Biochemist: The starting design is an 85-residue minibinder against a beta-lactamase domain protein from a Thermoplasmatota archaeon.

Target: MMKLKILYDNEAEKPLVSSWGFSAFIEGEKENVLFDTGDKGGVLKNNMDEMGIEVDSVDKIVISHEHHDHTGGLFDILDDSMEVYLLKAFSKRFKDKVKRKGQLVEVKDTQDISEDIKTTGKIGSSIVEQSLLLDYKDGYIVLTGCAHPGLSKILKEASRYGDIKGAVGGFHGFDKLVELDDLSIIVPCHCTKYKNKIRNKYPERSMDCYAGLELDLEGE

Binder: QEFTFEDLINGDEEANEYFSHQLSSRLFKLYGPDAAIDFQFNLENGEPFSDKEIEVVFEYSKEQGFTFEEAEEIKEQLKKYEYNQ

Modelled complex:
Amino acid sequence: MMKLKILYDNEAEKPLVSSWGFSAFIEGEKENVLFDTGDKGGVLKNNMDEMGIEVDSVDKIVISHEHHDHTGGLFDILDDSMEVYLLKAFSKRFKDKVKRKGQLVEVKDTQDISEDIKTTGKIGSSIVEQSLLLDYKDGYIVLTGCAHPGLSKILKEASRYGDIKGAVGGFHGFDKLVELDDLSIIVPCHCTKYKNKIRNKYPERSMDCYAGLELDLEGE
Amino acid sequence: QEFTFEDLINGDEEANEYFSHQLSSRLFKLYGPDAAIDFQFNLENGEPFSDKEIEVVFEYSKEQGFTFEEAEEIKEQLKKYEYNQ
Repeated sequence: MMKLKILYDNEAEKPLVSSWGFSAFIEGEKENVLFDTGDKGGVLKNNMDEMGIEVDSVDKIVISHEHHDHTGGLFDILDDSMEVYLLKAFSKRFKDKVKRKGQLVEVKDTQDISEDIKTTGKIGSSIVEQSLLLDYKDGYIVLTGCAHPGLSKILKEASRYGDIKGAVGGFHGFDKLVELDDLSIIVPCHCTKYKNKIRNKYPERSMDCYAGLELDLEGE
Repeated sequence: QEFTFEDLINGDEEANEYFSHQLSSRLFKLYGPDAAIDFQFNLENGEPFSDKEIEVVFEYSKEQGFTFEEAEEIKEQLKKYEYNQ
């Protein structure tokens, strides 16, 4: 029984704080995974506190890509008990900083993060990014940071592992909306340029993203 | 933590990404989420900065201790860096 909780987004449900960046918390039965850390650790910690999430309850951190609005809170929450999943292709400087405070795990190809969560591994060449595959209804929900490699490419790569049921996160400039026709859940967050077009085309299957949003991901 | 003028001008990846996203954060606070998104989109596509974006570049550069001349060079290098990604 997994829950996906948005901790940090350009929009927020009061009394949470909206800010530039993205972070999501995946609450599992055995382990809790933090996906990205927003821009400012103070905002991240504030929103975690308002949502009743203890910082020390985070077991694993996954960083989607090496932009400050996704990495900025990392060193405000990281301790030596936490594993941090960084792409092997990330900068040496960033990886060295992680090694000093936590447990670096380098990611190259698709692999398990936890029992019900996989990373796609590296996608892209200019801006490399990893997305998460969250078990859902005999398929997956894809969780993205900003989808810099292109959401089309991420969805295509993800479909190699099973049926794609939804997409949550930053979609950047993605505009081939027909590619979302078969998704049951569509949550355009943070850096998504065409949120209004997506919401208008899929009023029943899409929803607004905001810090405070919770989705029950009962996977079967 | 702070990056130098030389880091930015020489195209250091972390320096340029940090600087651009600090600008986005300021645009977000001053003008809302769409201003931050538009800035990043315009930067990636090599579009001219708006008057608001230019103002934020110079104000943030000044706060970091950069001169006006240095801020002008940073503005142009930031566009080149992202466009050539």

How does it sit?

Structural biologist: All structures and binding outcomes here are computed, not measured. Binder helices 2 and 3 lie across the target's loops. The binder's His21, Ser24, Phe28, Ala36, Ile37 and Gln40 surround target Trp20, while its Glu17 and Tyr18 rest on target His67 and His68. Binder Asp12 and Glu14 form salt bridges with target Arg93, as does binder Asp38 with target Lys193. This is our first reference, and any mutant that improves on the reference replaces it.

Biochemist: Is Glu82Tyr an upgrade?

Structural biologist: No, a predicted downgrade. Position 82, in binder helix 5, has no lasting target contact with either side chain, so the interface offers no explanation.

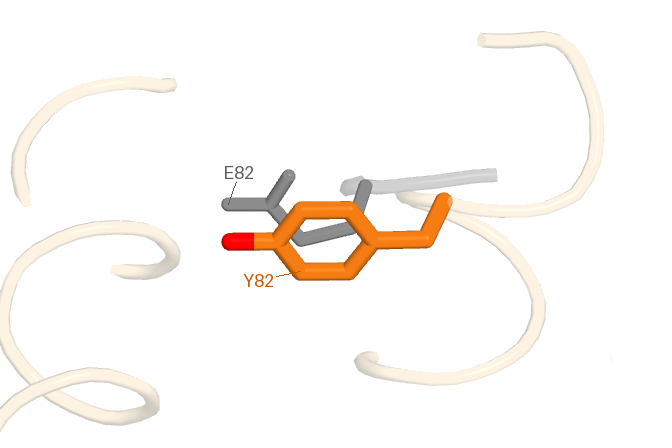
Glu82Tyr, with no target residue near enough to draw; close-ups show old side chains in gray, new ones in orange and target residues in blue. Each close-up shows one of several predicted models, with close polar atoms joined by dashes; the discussion ignores those that don't recur across predictions.

Biochemist: If the reference acquires Glu17Tyr/Phe28Tyr/Tyr81Phe, which way does binding move?

Structural biologist: Downward, by prediction. Tyr17 still rests on target His67, and position 81 stays off the interface. Tyr28 keeps the ring's packing and adds hydrogen bonds to target Ser18 and the backbone of Asn10 and Ser19. Even with those additions the mutant loses, and no one mutation can be blamed.

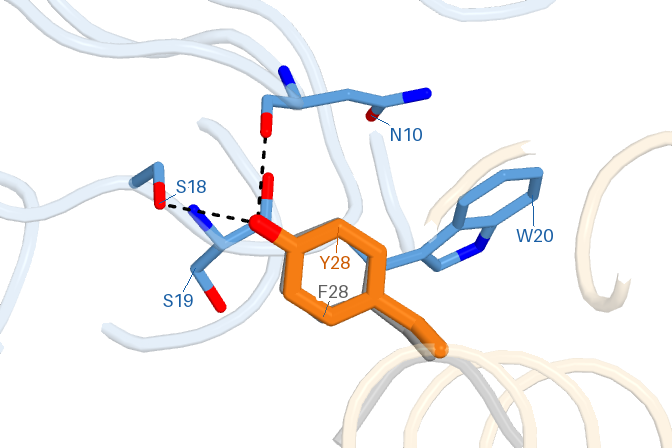
Phe28Tyr with target Asn10, Ser18, Ser19 and Trp20.

Biochemist: Would Gln40Leu disrupt binding?

Structural biologist: Yes, it is predicted to, severely. Both side chains lie against target Trp20 from helix 3, but binder Phe28 now loses touch with target Ser18. Perhaps branched leucine fits this spot poorly and shifts its neighbors.

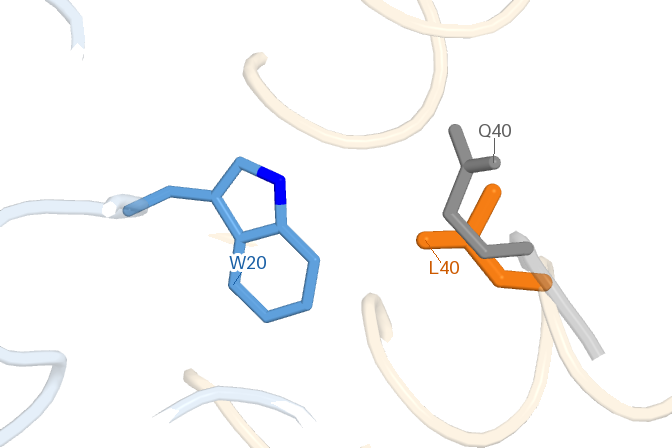
Gln40Leu with target Trp20.

Biochemist: Should I worry about Tyr18Glu/Ser25Gly/Gln85Pro?

Structural biologist: Yes, binding is predicted to worsen sharply. Tyr18 lies against target His68, which Glu18 only grazes. Positions 25 and 85 lose their faint contacts. The missing ring may matter, as may helix-loosening glycine in helix 2, but their effects aren't separated.

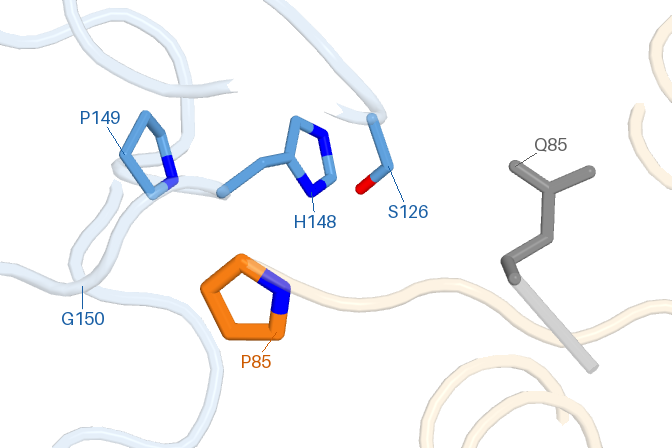
Gln85Pro with target Ser126 and His148, the old binder laid onto the new pose.

Biochemist: Is binding lower or higher after His21Gln/Phe28Gln/Gln85His?

Structural biologist: Lower, in the model. His21 hydrogen-bonds to target Trp20, His67 and Asp69, whereas Gln21 keeps only the Trp20 bond. Gln28 bonds to the backbone of target Asn10 but leaves Ser18, and position 85 still skims target Ser126. Binder Gln22 gains a bond to target Asp39, which may not offset the thinner network at 21.

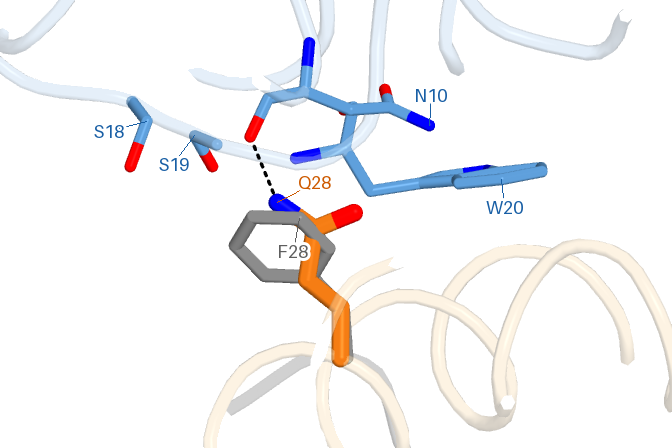
Phe28Gln with target Asn10, Ser18, Ser19 and Trp20.

Biochemist: Does His21Leu favor or disfavor binding?

Structural biologist: It strongly disfavors predicted binding, and no reliable binding mode emerges. Leucine cannot make histidine's hydrogen bonds, so this polar patch of the target probably needs a polar partner.

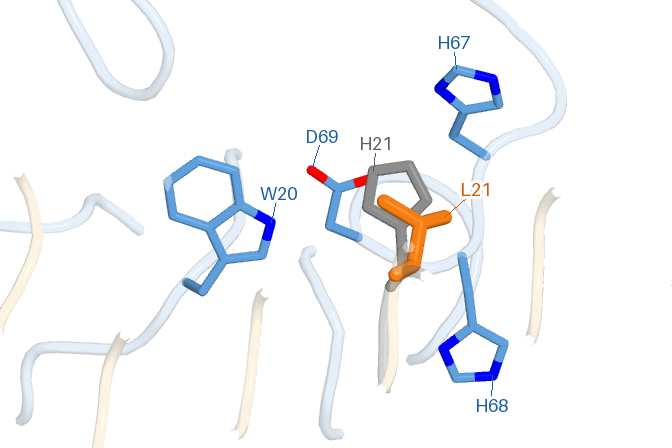
His21Leu with target Trp20, His67, His68 and Asp69.

Biochemist: Is Ser24Ala an upgrade?

Structural biologist: Yes, a predicted upgrade, and it becomes the reference. Both residues sit against target Trp20. Serine's hydroxyl has no hydrogen bond to the target, so alanine plausibly offers a better nonpolar surface while steadying helix 2.

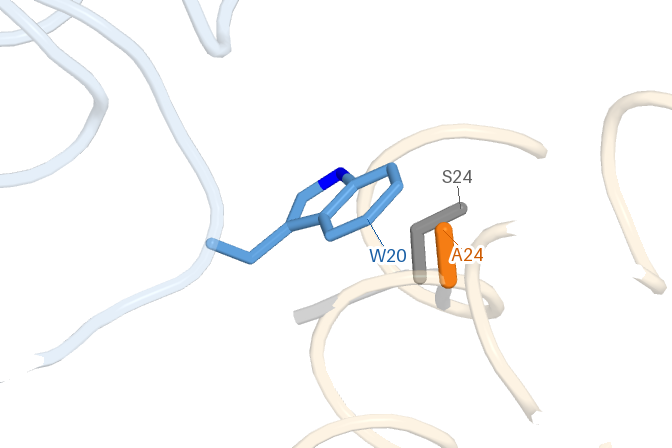
Ser24Ala with target Trp20.

Biochemist: Where would binding go with Glu17Asp/His21Asn/Glu82Tyr?

Structural biologist: Upward, the model says, so all three are carried forward. In the Ala24 reference, Glu17 sits near the like charge of target Asp69. The shorter Asp17 avoids that while keeping a bond to the backbone of target His68. His21 in that reference hydrogen-bonds to target Asp39, and Asn21 adds bonds to Trp20 and His68. Tyr82 stays off the interface and did harm alone, so I suspect the helix 2 pair, though neither is isolated.

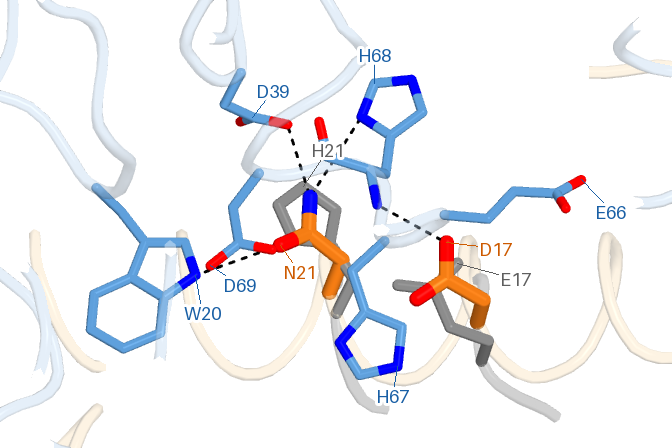
His21Asn/Glu17Asp with target Trp20, Asp39, His67, His68 and Asp69.

Biochemist: Would Phe28Arg disrupt binding?

Structural biologist: Yes, drastically, by prediction, leaving the binder's placement uncertain. Phe28 nestles against target Asn10, Ser18, Ser19 and Trp20. A long, charged chain is probably a poor substitute for a compact ring there.

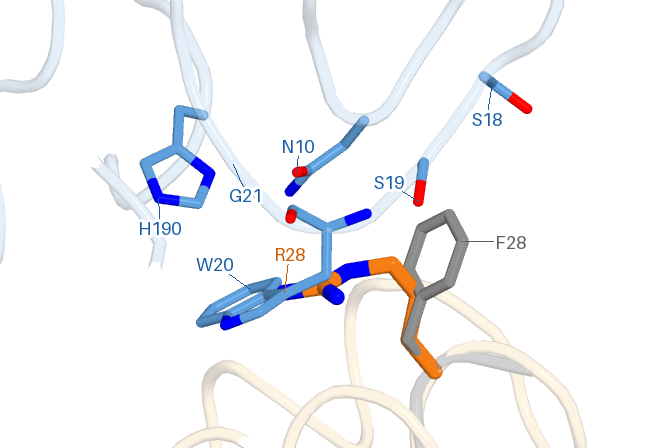
Phe28Arg laid onto the earlier design's pose, with target Asn10, Ser18, Ser19 and Trp20.

Biochemist: Is Ile37Tyr cause for concern?

Structural biologist: Yes, predicted binding falls steeply, with no trustworthy complex to inspect. Ile37 fits among target Trp20, Cys191 and Lys193, a space that may be too tight for tyrosine.

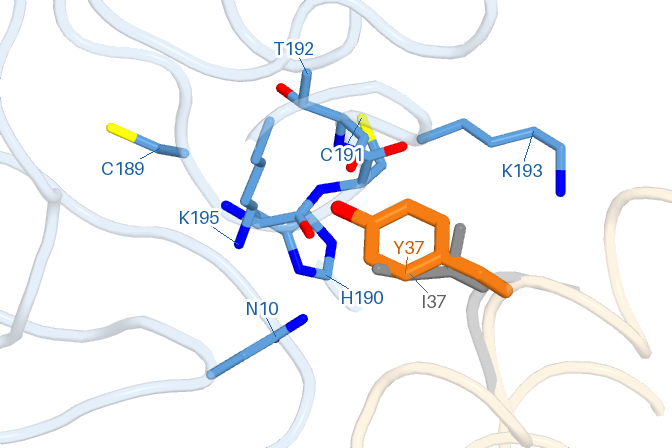
Ile37Tyr laid onto the earlier design's pose, with target His190, Cys191, Thr192 and Lys193.

Biochemist: Lower or higher after Asp17Leu/Asn21Asp/Asp38His?

Structural biologist: Much lower, as modelled. Leu17 loses the bond to target His68's backbone. Asp21 still makes hydrogen bonds but puts negative charge beside target Asp39 and Asp69. His38 gives up the salt bridge with target Lys193, which also slips away from binder Ile37. Any of these could contribute.

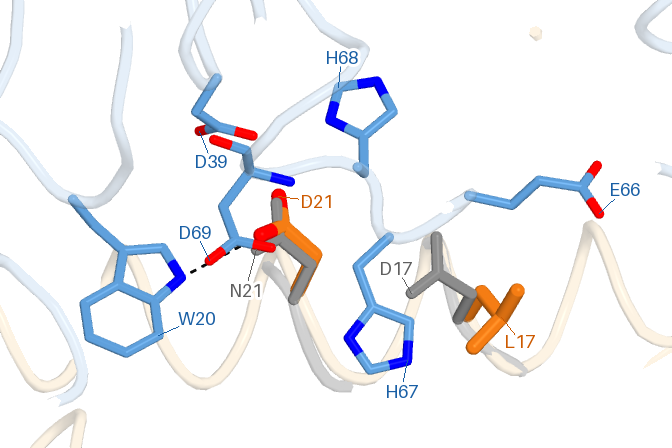
Asn21Asp/Asp17Leu with target Asp39, His67, His68 and Asp69.

Biochemist: Does Asp17Arg favor or disfavor binding?

Structural biologist: It disfavors it, according to the prediction. Arginine still leans on target His67 but lacks the hydrogen bond to His68's backbone. That suggests a short acceptor serves better than a positive charge, despite the target's nearby acids.

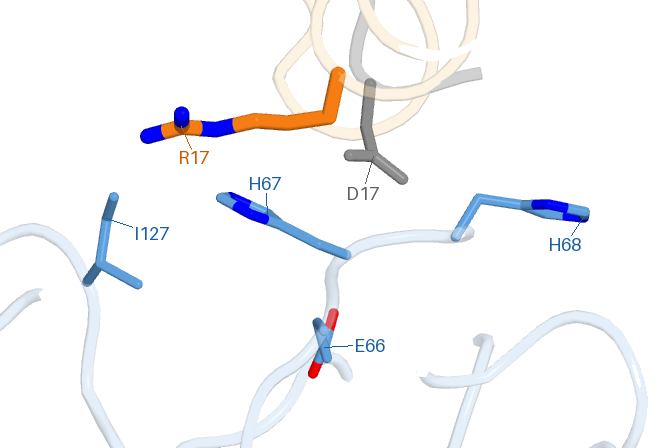
Asp17Arg with target Glu66, His67 and His68.

Biochemist: Is Tyr18Thr/Ser25Val/Glu44Thr an upgrade?

Structural biologist: No, a large predicted downgrade, and the model cannot place the binder with confidence. The mutant removes the ring lying on target His68 and the glutamate bonded to target His172. It also puts beta-branched residues, which helices tend to dislike, at all three sites, so the cause is unresolved.

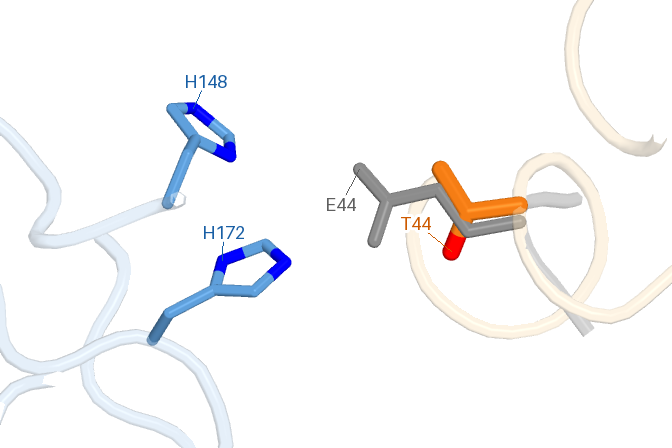
Glu44Thr laid onto the earlier design's pose, with target His148 and His172.

Biochemist: Which way would Gln22Glu move binding?

Structural biologist: Probably nowhere; the prediction stays flat and the reference stands. Gln22, in helix 2, has no persistent contact in the reference. Glu22 gains a salt bridge with target Lys40 but also approaches target Asp39, so attraction and repulsion may cancel.

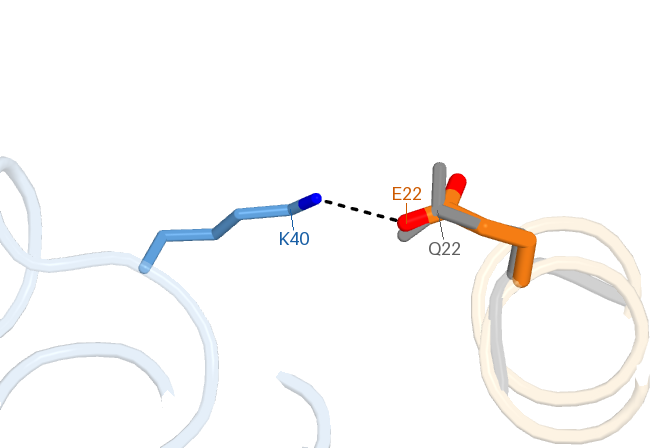
Gln22Glu with target Lys40.

Biochemist: Would Phe28His/Pro33Ser/Gln40Met disrupt binding?

Structural biologist: No, it enhances predicted binding and becomes the reference. His28 keeps a ring against target Asn10, Ser18 and Ser19, leaving Trp20 but bonding to Asn10's backbone. Ser33 adds a hydrogen bond to target Asn10, which proline only touches. Met40 lies on target Trp20, unbranched like glutamine. Elsewhere, binder Gln22 now bonds to target Asp39 and Lys40, while binder Asn21 lets go of Asp39 and binder Ile37 of Trp20. The credit belongs to the combination.

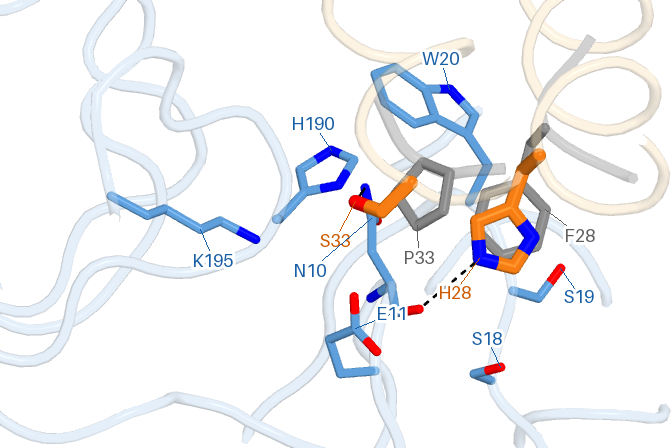
Phe28His/Pro33Ser with target Asn10, Ser18, Ser19 and Trp20.

Biochemist: Which design comes out best overall?

Structural biologist: That one, carrying Glu17Asp/His21Asn/Ser24Ala/Phe28His/Pro33Ser/Gln40Met/Glu82Tyr. Its modelled interface is confident, and it is predicted to bind far better than the start.

Final binder: QEFTFEDLINGDEEANDYFSNQLASRLHKLYGSDAAIDFMFNLENGEPFSDKEIEVVFEYSKEQGFTFEEAEEIKEQLKKYYYNQ

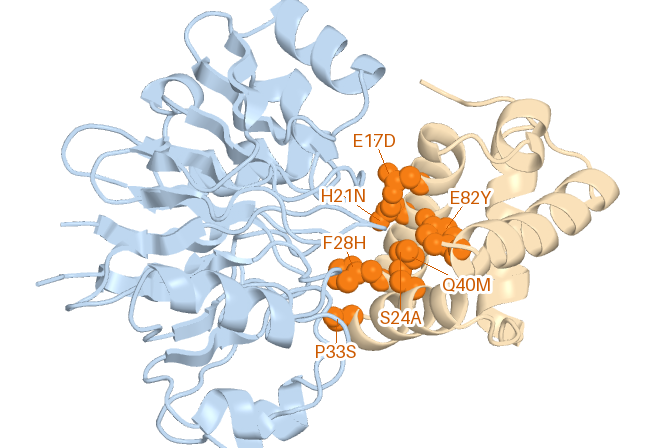
The final complex, with the target in pale blue, the binder in pale orange and side chains that differ from the start as orange spheres.

Biochemist: So what does this target want from a binder?

Structural biologist: The predictions favor covering target Trp20 with small or unbranched side chains, namely the binder's Ala24, Ala36 and Met40, with Ile37 nearby against target Cys191 and Lys193. Along the target's His67 to Asp69 loop, they favor a short acceptor at binder position 17, a ring at 18 and a neutral hydrogen-bonding residue at 21. Near target Asn10, a compact ring at 28 and serine at 33 do well together. The best design also keeps acids at 12, 14, 38 and 44, facing target Arg93, Lys97, Lys193 and His172.

Taken singly, leucine at 21 or 40, arginine at 17 or 28, and tyrosine at 37 or 82 all lower predicted binding. Negative charge beside target Asp39 or Asp69 also looks best avoided. Apart from Ala24, the favorable mutations arrive in groups, so their individual worth remains uncertain.